# Side-chain swaps in a minibinder against an Anaerofustis YigZ family protein

The binder covered a surface of a YigZ family protein from Anaerofustis where two helices and the loops leading into them adjoin a patch of strand. This surface mixed nonpolar side chains, exposed backbone and several basic residues. All structures and binding outcomes here are computed predictions, with no experimental measurement behind them.

Target sequence, possibly a single domain of the protein: MNYITINDNFENSIEIKKSNFITHLFSVTSVDEVNVYLEEIRKEHYKANHNCYAYIIGTNMEIKKSSDDGEPSMTAGRPILNAMEKNDLTNALIVVTRYFGGIKLGASGLIRAYSSSAGEVIKCAELVKKVYTTKIKISYDYSLHGKIETFLRSLGYKLDNAEFTDKVEYKVYVPIEDKEKFKEDLIALTNAKININEEDNIYIDEYLDK

Starting binder, 68 residues: QDRKLSDEEEDELFEALMKIPAEVEDDEEGEKKFNREYYKLHLKFGQTNVYGPDGDFDDDEEFLELLQ

Predicted starting complex, target first:
């Protein structure tokens, strides 16, 4: 299963009608990690009016939770969660800490503020797609190298460097859904004069924006 | 004392809230209209815990009348 996440934590802040919204984005893979970060944020921001949050965990986004932390119902946690869902972001925790600035925002203003806070931290973060691949080792005679290299370049999959011994060997990271077609195309291209060996399945990183 | 909403009920309530017409920044009457619809939607779902600790709705006479 492919999924979108982050490799690194990020933080930013925005000001809306004199309230300061400090937003932390954390990479998490378990509820235990979420609870560790939440405890740290509560200690760091013990004077804050609200530490609102949402998280999503799992390659299929199986675990979701949000909290308004004393803000009016549905004005904080759900807007944060909604921003994460719109970006297909999982294995992440967003905490938005609000310091009240003396000007009330109302329910619509709060919803916009928490949505914007989550949206901005996600926009500034480097999202990465984790692509589930099979590492496929191919081995073939030198006479086929030009043909096979042209084929591999046309696909754009991740490659390790070729090894040159008595034969040419490549390791190719092939998305699970493409694996059978990749093998069929190689066999056809080479009149079956190629050795194809599947190795481990592994996630590789694909960065989504420039 | 409000009952816990199911995940489906929470989604329905939130989607309904997002359908309330968008308000232009600094439109006080639009903000008050939103707040009244926000409260009515929560009441429809049996939810009355709509205040934060800082009393965000306390200057809306029409809203305060709805609470009675």
């Amino acid at each position: 299963m492919n999924y979108i996440t982050i490799n690194d934590n990020f933080e930013n802040s925005i000001e809306i009608k004199k309230s300061n919204f400090i937003t932390h984005l954390f990479s998490v893979t378990s509820v235990d990690e979420v609870n560790v970060y939440l405890e740290e944020i509560r200690k760091e921001h013990y004077k804050a009016n609200h530490n609102c949050y949402a998280y999503i965990i799992g390659t299929n986004m199986e675990i979701k939770k949000s909290s308004d932390d004393g803000e009016p119902s549905m004005t904080a946690g759900r807007p944060i969660l909604n921003a994460m869902e719109k970006n297909d972001l999982t294995n992440a925790l967003i905490v938005v800490t609000r310091y009240f600035g003396g000007i009330k925002l109302g329910a619509s203003g709060l919803i916009r503020a928490y949505s914007s806070s989550a949206g901005e931290v996600i926009k500034c973060a480097e999202l990465v797609k984790k692509v589930y691949t099979t590492k496929i080792k191919i081995s073939y005679d030198y006479s086929l190298h030009g043909k096979i290299e042209t084929f591999l370049r046309s696909l754009g999959y991740k490659l390790d460097n070729a090894e040159f011994t008595d034969k040419v060997e490549y390791k190719v990271y092939v998305p699970i859904e493409d694996k059978e077609k990749f093998k069929e195309d190689l066999i056809a291209l080479t009149n079956a004069k190629i050795n194809i060996n599947e190795e481990d399945n592994i996630y590789i990183d694909e960065y989504l924006d420039k | 004392q409000d009952r816990k909403l199911s995940d489906e009920e929470e989604d329905e309530l939130f989607e309904a809230l997002m359908k309330i017409p968008a308000e232009v920044e600094d439109d006080e009457e639009g903000e008050k209209k939103f707040n009244r619809e926000y409260y009515k939607l929560h009441l429809k779902f049996g939810q009355t815990n709509v205040y934060g600790p800082d009393g965000d709705f306390d200057d809306d006479e029409e809203f305060l009348e709805l609470l009675q």

In the starting model, the binder's first helix lay over target Met74, Arg78, Pro79 and Asn82. Its second helix crossed target Ser73 and Ala107, and the following loop approached target His50 and Arg98. A script chose the swaps, all in the binder, and each mutant was built on and compared with the running best.

## E25D+F34V+Y38H+D56R

Binder Phe34 rested on target Ala107, Ser108 and Ile111, while Tyr38 lay against target Ser73, Thr75 and Ala107 and hydrogen-bonded to the Ser73 backbone. Binder Asp56 sat near the like charge of target Glu71, and Glu25 had no lasting contact.

The predicted affinity conferred by these swaps trailed that of the running best by a wide margin. The pose shifted, with binder Val34 only grazing target residues 104–106 and His38 bonding to the backbone of target Ala107. Binder Arg56 made a backbone hydrogen bond to target Lys104, but His42 lost its bond to target Ser73. Shrinking two aromatic side chains together may have unseated the second helix, although no swap was isolated.

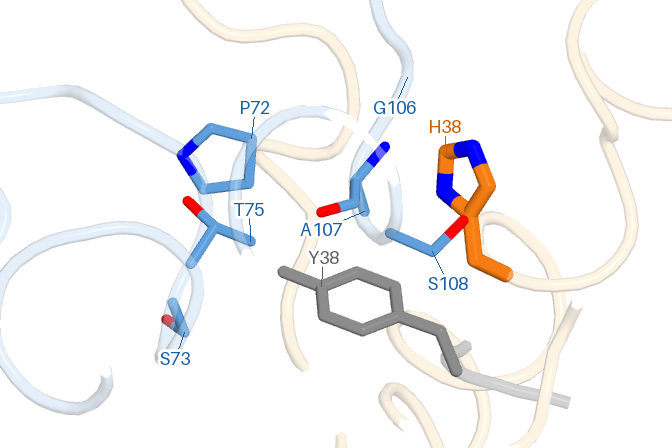
Y38H near target Ser73, Thr75 and Ala107, with the old side chain gray, the new one orange and target residues blue. The close-ups each come from a single predicted structure, whose polar contacts are dashed; the text follows the consensus of the predictions, so the two can differ.

## E25Q+E31K+V50T+D58V

Binder Glu31 formed a salt bridge with target Arg112. Val50 and Asp58 brushed target Pro72 and Lys104, respectively, and Glu25 had no regular partner.

Introducing these swaps left predicted binding about steady, and the starting design was retained. Binder Lys31 gave up the bridge and only skimmed target Lys104 and Leu105, while binder Asp59 paired with Lys104. The other new side chains made marginal contacts. The Arg112 bridge was probably either minor or offset by the new pair.

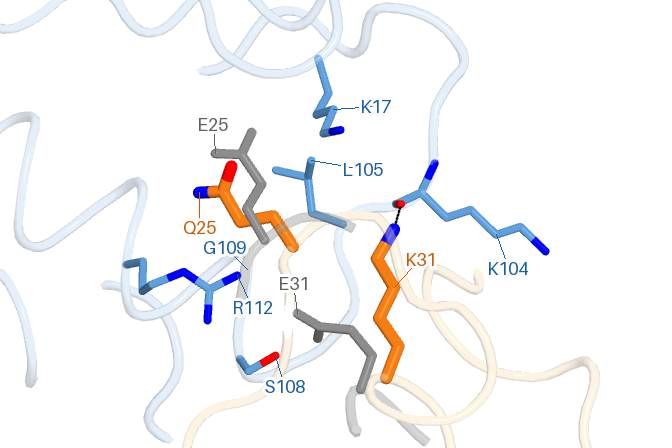
E31K and E25Q, with target Lys17, Lys104, Leu105 and Arg112.

## V50W+G52L+D54W+D56L

Binder Asp54 formed a salt bridge with target Arg98, and Asp56 lay near target Glu71. Val50 and Gly52 made glancing contact around target Pro72.

These swaps neither helped nor hurt predicted binding appreciably and were not kept. None of the bulky new side chains settled onto the target, and binder Pro53 left target His50. Relief of the repulsion from Glu71 may have balanced the loss of the Arg98 bridge.

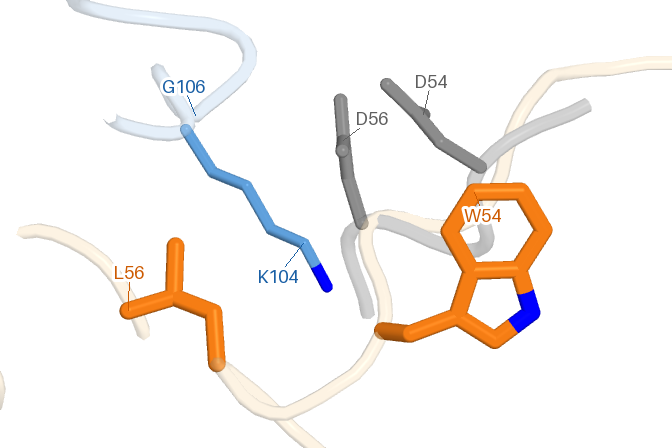
D56L and D54W near target Lys104 and Gly106, with the old binder laid onto the new pose.

## P53K+D56E

Binder Pro53 rested on target His50, and Asp56 faced the negative charge of target Glu71.

This mutant showed a gain in predicted affinity and became the running best. Binder Glu56 hydrogen-bonded to the backbone of target Leu105 and Gly106 and lay against Pro72, Lys104, Gly106 and Leu110. Binder Lys53 and Val50 formed backbone-to-backbone hydrogen bonds with target Gly70 and Ser73, respectively.

Glutamate reaches one carbon farther than aspartate, which may have brought it to the backbone amides at the start of a target helix. Lysine also supplies a backbone NH that proline lacks. This comparison could not divide the credit between them.

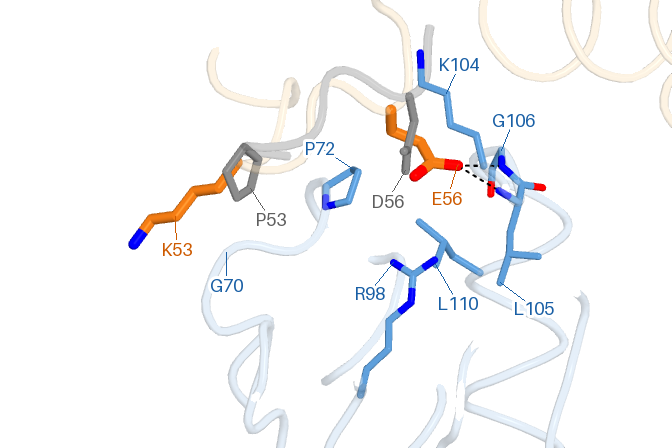
D56E and P53K, with target Gly70, Pro72, Lys104, Leu105, Gly106 and Leu110.

## D11E+Q47E+G52S+E56D

Binder Asp11 formed a salt bridge with target Arg78, and Glu56 bonded to the backbone of target Leu105 and Gly106. Gly52 skimmed target residues 70–72, and Gln47 made no consistent contact.

The computed affinity fell far below that of the running best. Binder Glu11 scarcely reached target Arg78, and although Glu47 and Ser52 met target Ser73 and Pro72, binder Val50 lost its bond to Ser73. Binder Asp56 still bonded to target Leu105 and Gly106 and paired with Arg98, but sat close to Glu71. The lost bridge and rearranged loop were both plausible causes.

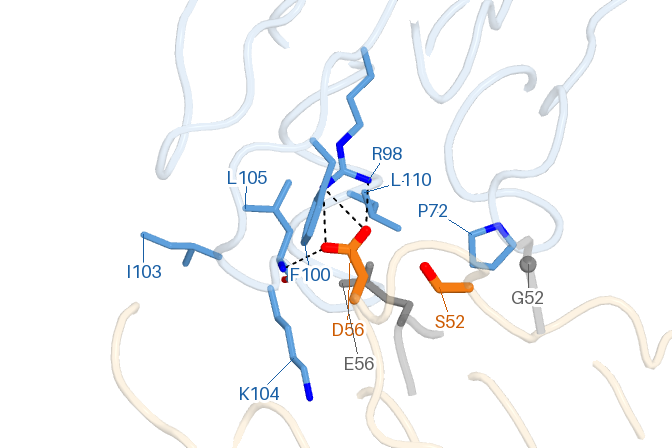
E56D and G52S, with target Pro72, Arg98, Lys104, Leu105 and Leu110.

## E56I

Binder Glu56 lay between target Pro72 and Leu110, hydrogen-bonded to the backbone of Leu105 and Gly106.

With isoleucine in its place, the model gave looser binding, so glutamate stayed. Binder Ile56 touched target Pro72 and Gly106 without the hydrogen bonds, and Asp54 no longer rested on target His50. A stiff, branched, nonpolar side chain probably suited this polar stretch less well than a long, flexible one.

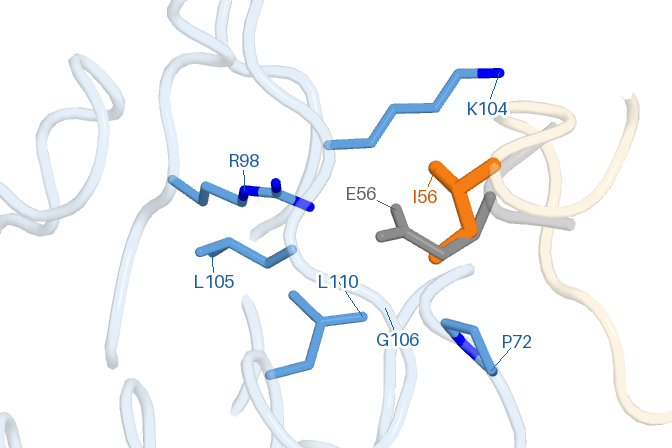
E56I, with target Pro72, Lys104, Leu105, Gly106 and Leu110.

## G52N+D54N+E56V+F57L

Binder Asp54 hydrogen-bonded to target His50 and paired with Arg98, while Phe57 covered target Pro72 and Ala107. Glu56 held the backbone of target Leu105 and Gly106, and Gly52 grazed residues 70–72.

Together these swaps hurt predicted binding severely. Binder Asn52 bonded to the backbone of target Gly70, but Asn54, Val56 and Leu57 kept only faint contacts. The backbone bonds from binder Val50 and Lys53 also disappeared. The loop appeared to have lost too many supports at once, and no single swap could be blamed.

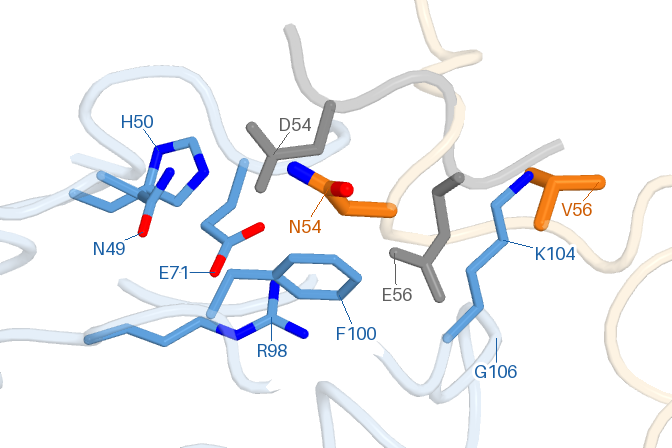
E56V and D54N, with target His50, Glu71, Arg98, Lys104 and Gly106.

## K53P

Binder Lys53 lay against target Gly70, and their backbones shared a hydrogen bond.

Restoring proline gave a loss in predicted affinity, so lysine was retained. Binder Pro53 returned to target His50, and Glu56 drew away from target Pro72 and Gly106 while pairing with Arg98. This isolated a contribution from position 53, probably arising from a backbone able to bond to Gly70 and help seat the loop.

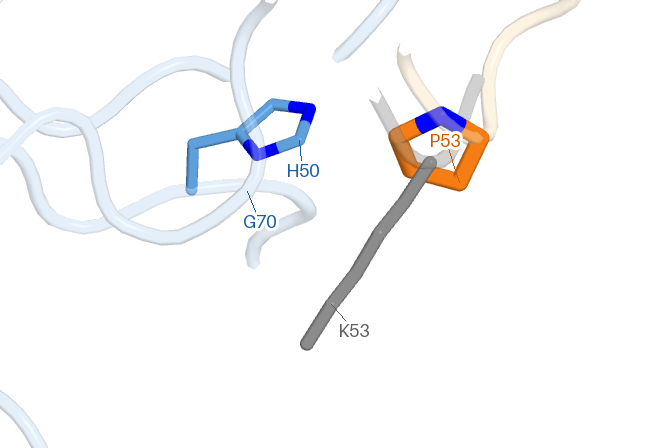
K53P, with target His50 and Gly70.

## E31Q

In the running best, binder Glu31 formed a salt bridge with target Lys17.

The predicted affinity conferred by E31Q exceeded that of the running best, and the swap was carried forward. Binder Gln31 hydrogen-bonded to the backbone of target Leu105 and rested on Gly106. A neutral amide can both donate and accept hydrogen bonds and is easier to bury than a carboxylate, which may have made it a better fit for this loop.

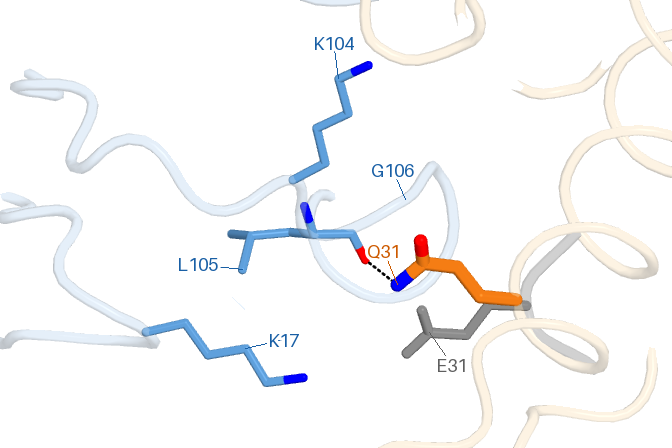
E31Q, with target Lys17, Lys104, Leu105 and Gly106.

## D58E

Binder Asp58 made only slight contact with target Lys104.

Lengthening it to glutamate left modelled binding about steady, and the swap was not kept. Binder Glu58 did form a salt bridge with target Lys104. Such a pair between flexible side chains may do little more than repay the cost of ordering them and displacing water.

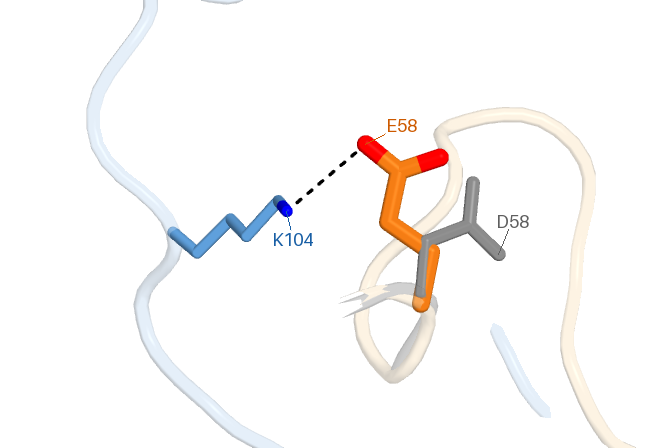
D58E, with target Lys104.

## Q31E+L41Q+H42F+E56D

Binder Gln31 and Glu56 both engaged target Leu105 and Gly106. His42 hydrogen-bonded to target Ser73, and Leu41 had no stable contact.

This combination greatly hurt predicted binding. Binder Glu31 and Gln41 found no partner, and Phe42 lay on target Ser73 and Met74 without a hydrogen bond. Binder Asp56 left the target backbone and took over Arg98 from Asp54, close to target Glu71. Undoing the favorable swap at position 31 probably contributed, alongside the other lost hydrogen bonds.

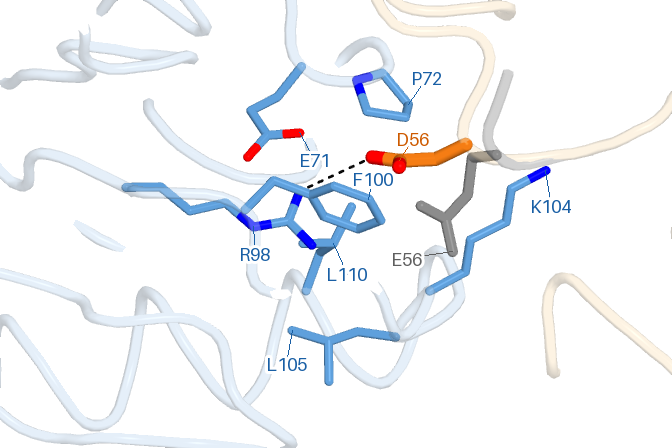
E56D, with target Glu71, Pro72, Arg98, Lys104 and Leu105.

## E23S+D59E

Binder Glu23 hydrogen-bonded to target Ser108 and formed a salt bridge with Arg112. Asp59 brushed target Lys104.

The mutant showed a loss in computed affinity. Binder Ser23 hardly reached target Arg112, Glu59 had no lasting contact, and binder Phe14 and Gln31 slipped off target Met74 and Gly106, respectively. Giving up Ser108 and Arg112 without a replacement seemed the likelier cause, although the swaps were not separated.

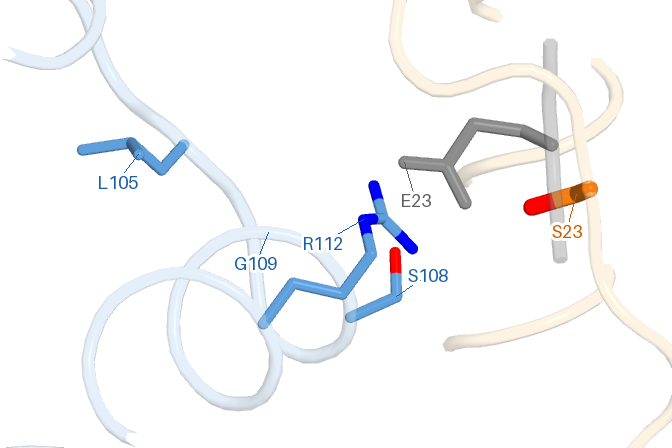
E23S, with target Ser108 and Arg112.

## F14D+Q31F

Binder Phe14 nestled among target Met74, Arg78, Pro79 and Asn82, while Gln31 bonded to the backbone of target Leu105.

Predicted affinity trailed far behind the running best. The mutant could not be placed reliably on the target, so its contacts were unknown. Aspartate would put a charge where a ring had covered a largely nonpolar patch, and phenylalanine would replace a polar amide with bulk. Either might have disrupted the complex.

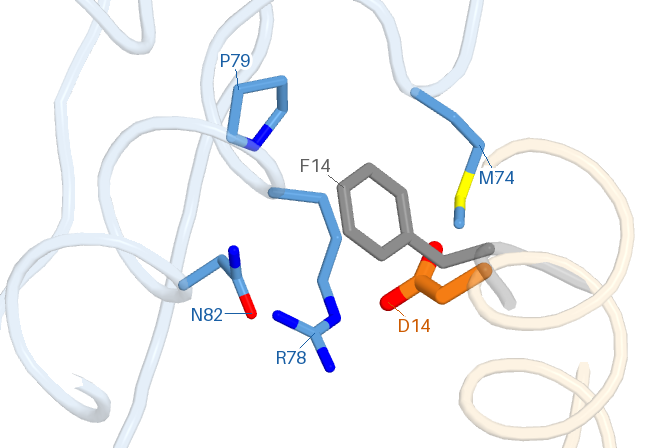
F14D with target Met74, Arg78, Pro79 and Asn82, the mutant laid onto the earlier design's pose.

## P21L+F34M+V50P+Y51F

Binder Pro21 had no consistent contact, and Phe34 rested on target Ala107 and Ser108. Val50 shared a backbone hydrogen bond with target Ser73, and Tyr51 grazed target Pro72.

Introducing these swaps gave tighter predicted binding, and the mutant became the running best. Binder Leu21 settled against target Ser108, Ile111 and Arg112, while Met34, Pro50 and Phe51 largely preserved the earlier contacts. Binder Asp26 lay against Arg112, although Glu23 lost its bonds and Gln31 its hydrogen bond. The added nonpolar contact from Leu21 was a plausible source of the gain, but it was not tested alone.

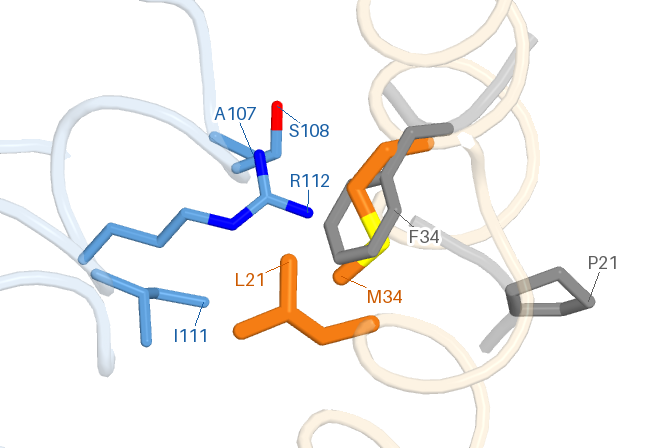
F34M and P21L, with target Ala107, Ser108, Ile111 and Arg112.

## E56K

Binder Glu56 bonded to the backbone of target Leu105 and Gly106, touched Pro72, Lys104 and Leu110, and paired with Arg98 near the like charge of Glu71.

Reversing its charge neither helped nor hurt predicted binding appreciably, and glutamate was retained. Binder Lys56 only brushed target Lys104, and Gly55 lost its bond to that residue, while binder Lys53 gained contacts with target Asn49 and His50. These gains and relief from Glu71 may have compensated, but the contacts did not fully explain the result. The bonds made by Glu56 thus appeared dispensable in this background.

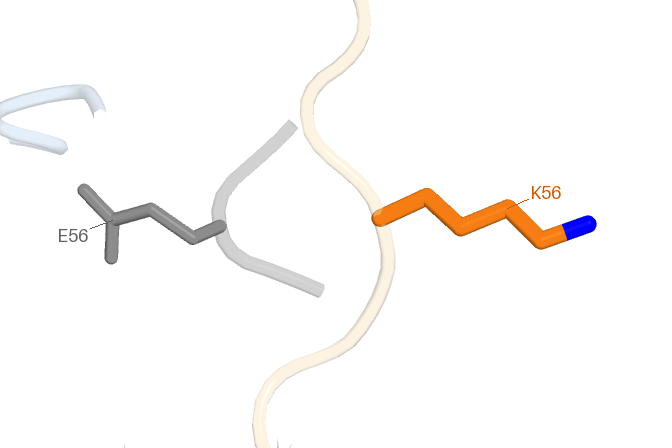
E56K with the old binder laid onto the new pose, and no target residue near enough to be drawn.

## The resulting design

The overall best carried P21L+E31Q+F34M+V50P+Y51F+P53K+D56E. It was predicted to bind far better than the starting design, with a confidently modelled interface.

Final sequence: QDRKLSDEEEDELFEALMKILAEVEDDEEGQKKMNREYYKLHLKFGQTNPFGKDGEFDDDEEFLELLQ

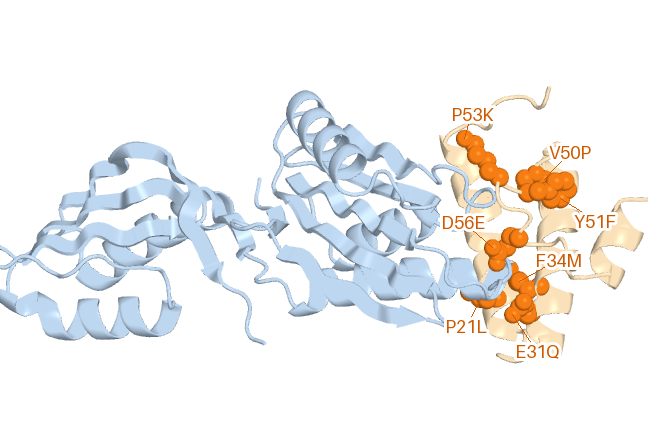
The final complex, with the target pale blue, the binder pale orange and side chains that differ from the start as orange spheres.

## What the predictions favor against this target

The predictions favored nonpolar coverage from the first helix, with binder Leu13, Phe14 and Leu17 around target Met74, and Met18 and Leu21 on target Ile111. Binder Asp11 and Asp26 paired with target Arg78 and Arg112. On the second helix, the favored set was a large nonpolar residue at position 34 over target Ala107, with Asn35 bonding to the Ala107 backbone and Tyr38 and His42 bonding to target Ser73. Support for these positions came from modelled contacts and combined swaps.

Single swaps gave firmer evidence. Binder position 31 favored neutral glutamine over glutamate beside target Leu105 and Gly106, and position 53 favored lysine over proline, probably for its backbone bond to target Gly70. Position 56 accepted long, flexible glutamate or lysine, whereas isoleucine fell short of glutamate. Nearby, binder Pro50, Asp54 and Phe57 held the loop against target Ser73, His50 and Pro72, respectively.

The predictions argued against shrinking binder positions 34 and 38 together, pairing a charge at 14 with an aromatic ring at 31, or stripping several loop contacts at once. Extra bulk in the loop and an added salt bridge to target Lys104 brought no predicted benefit.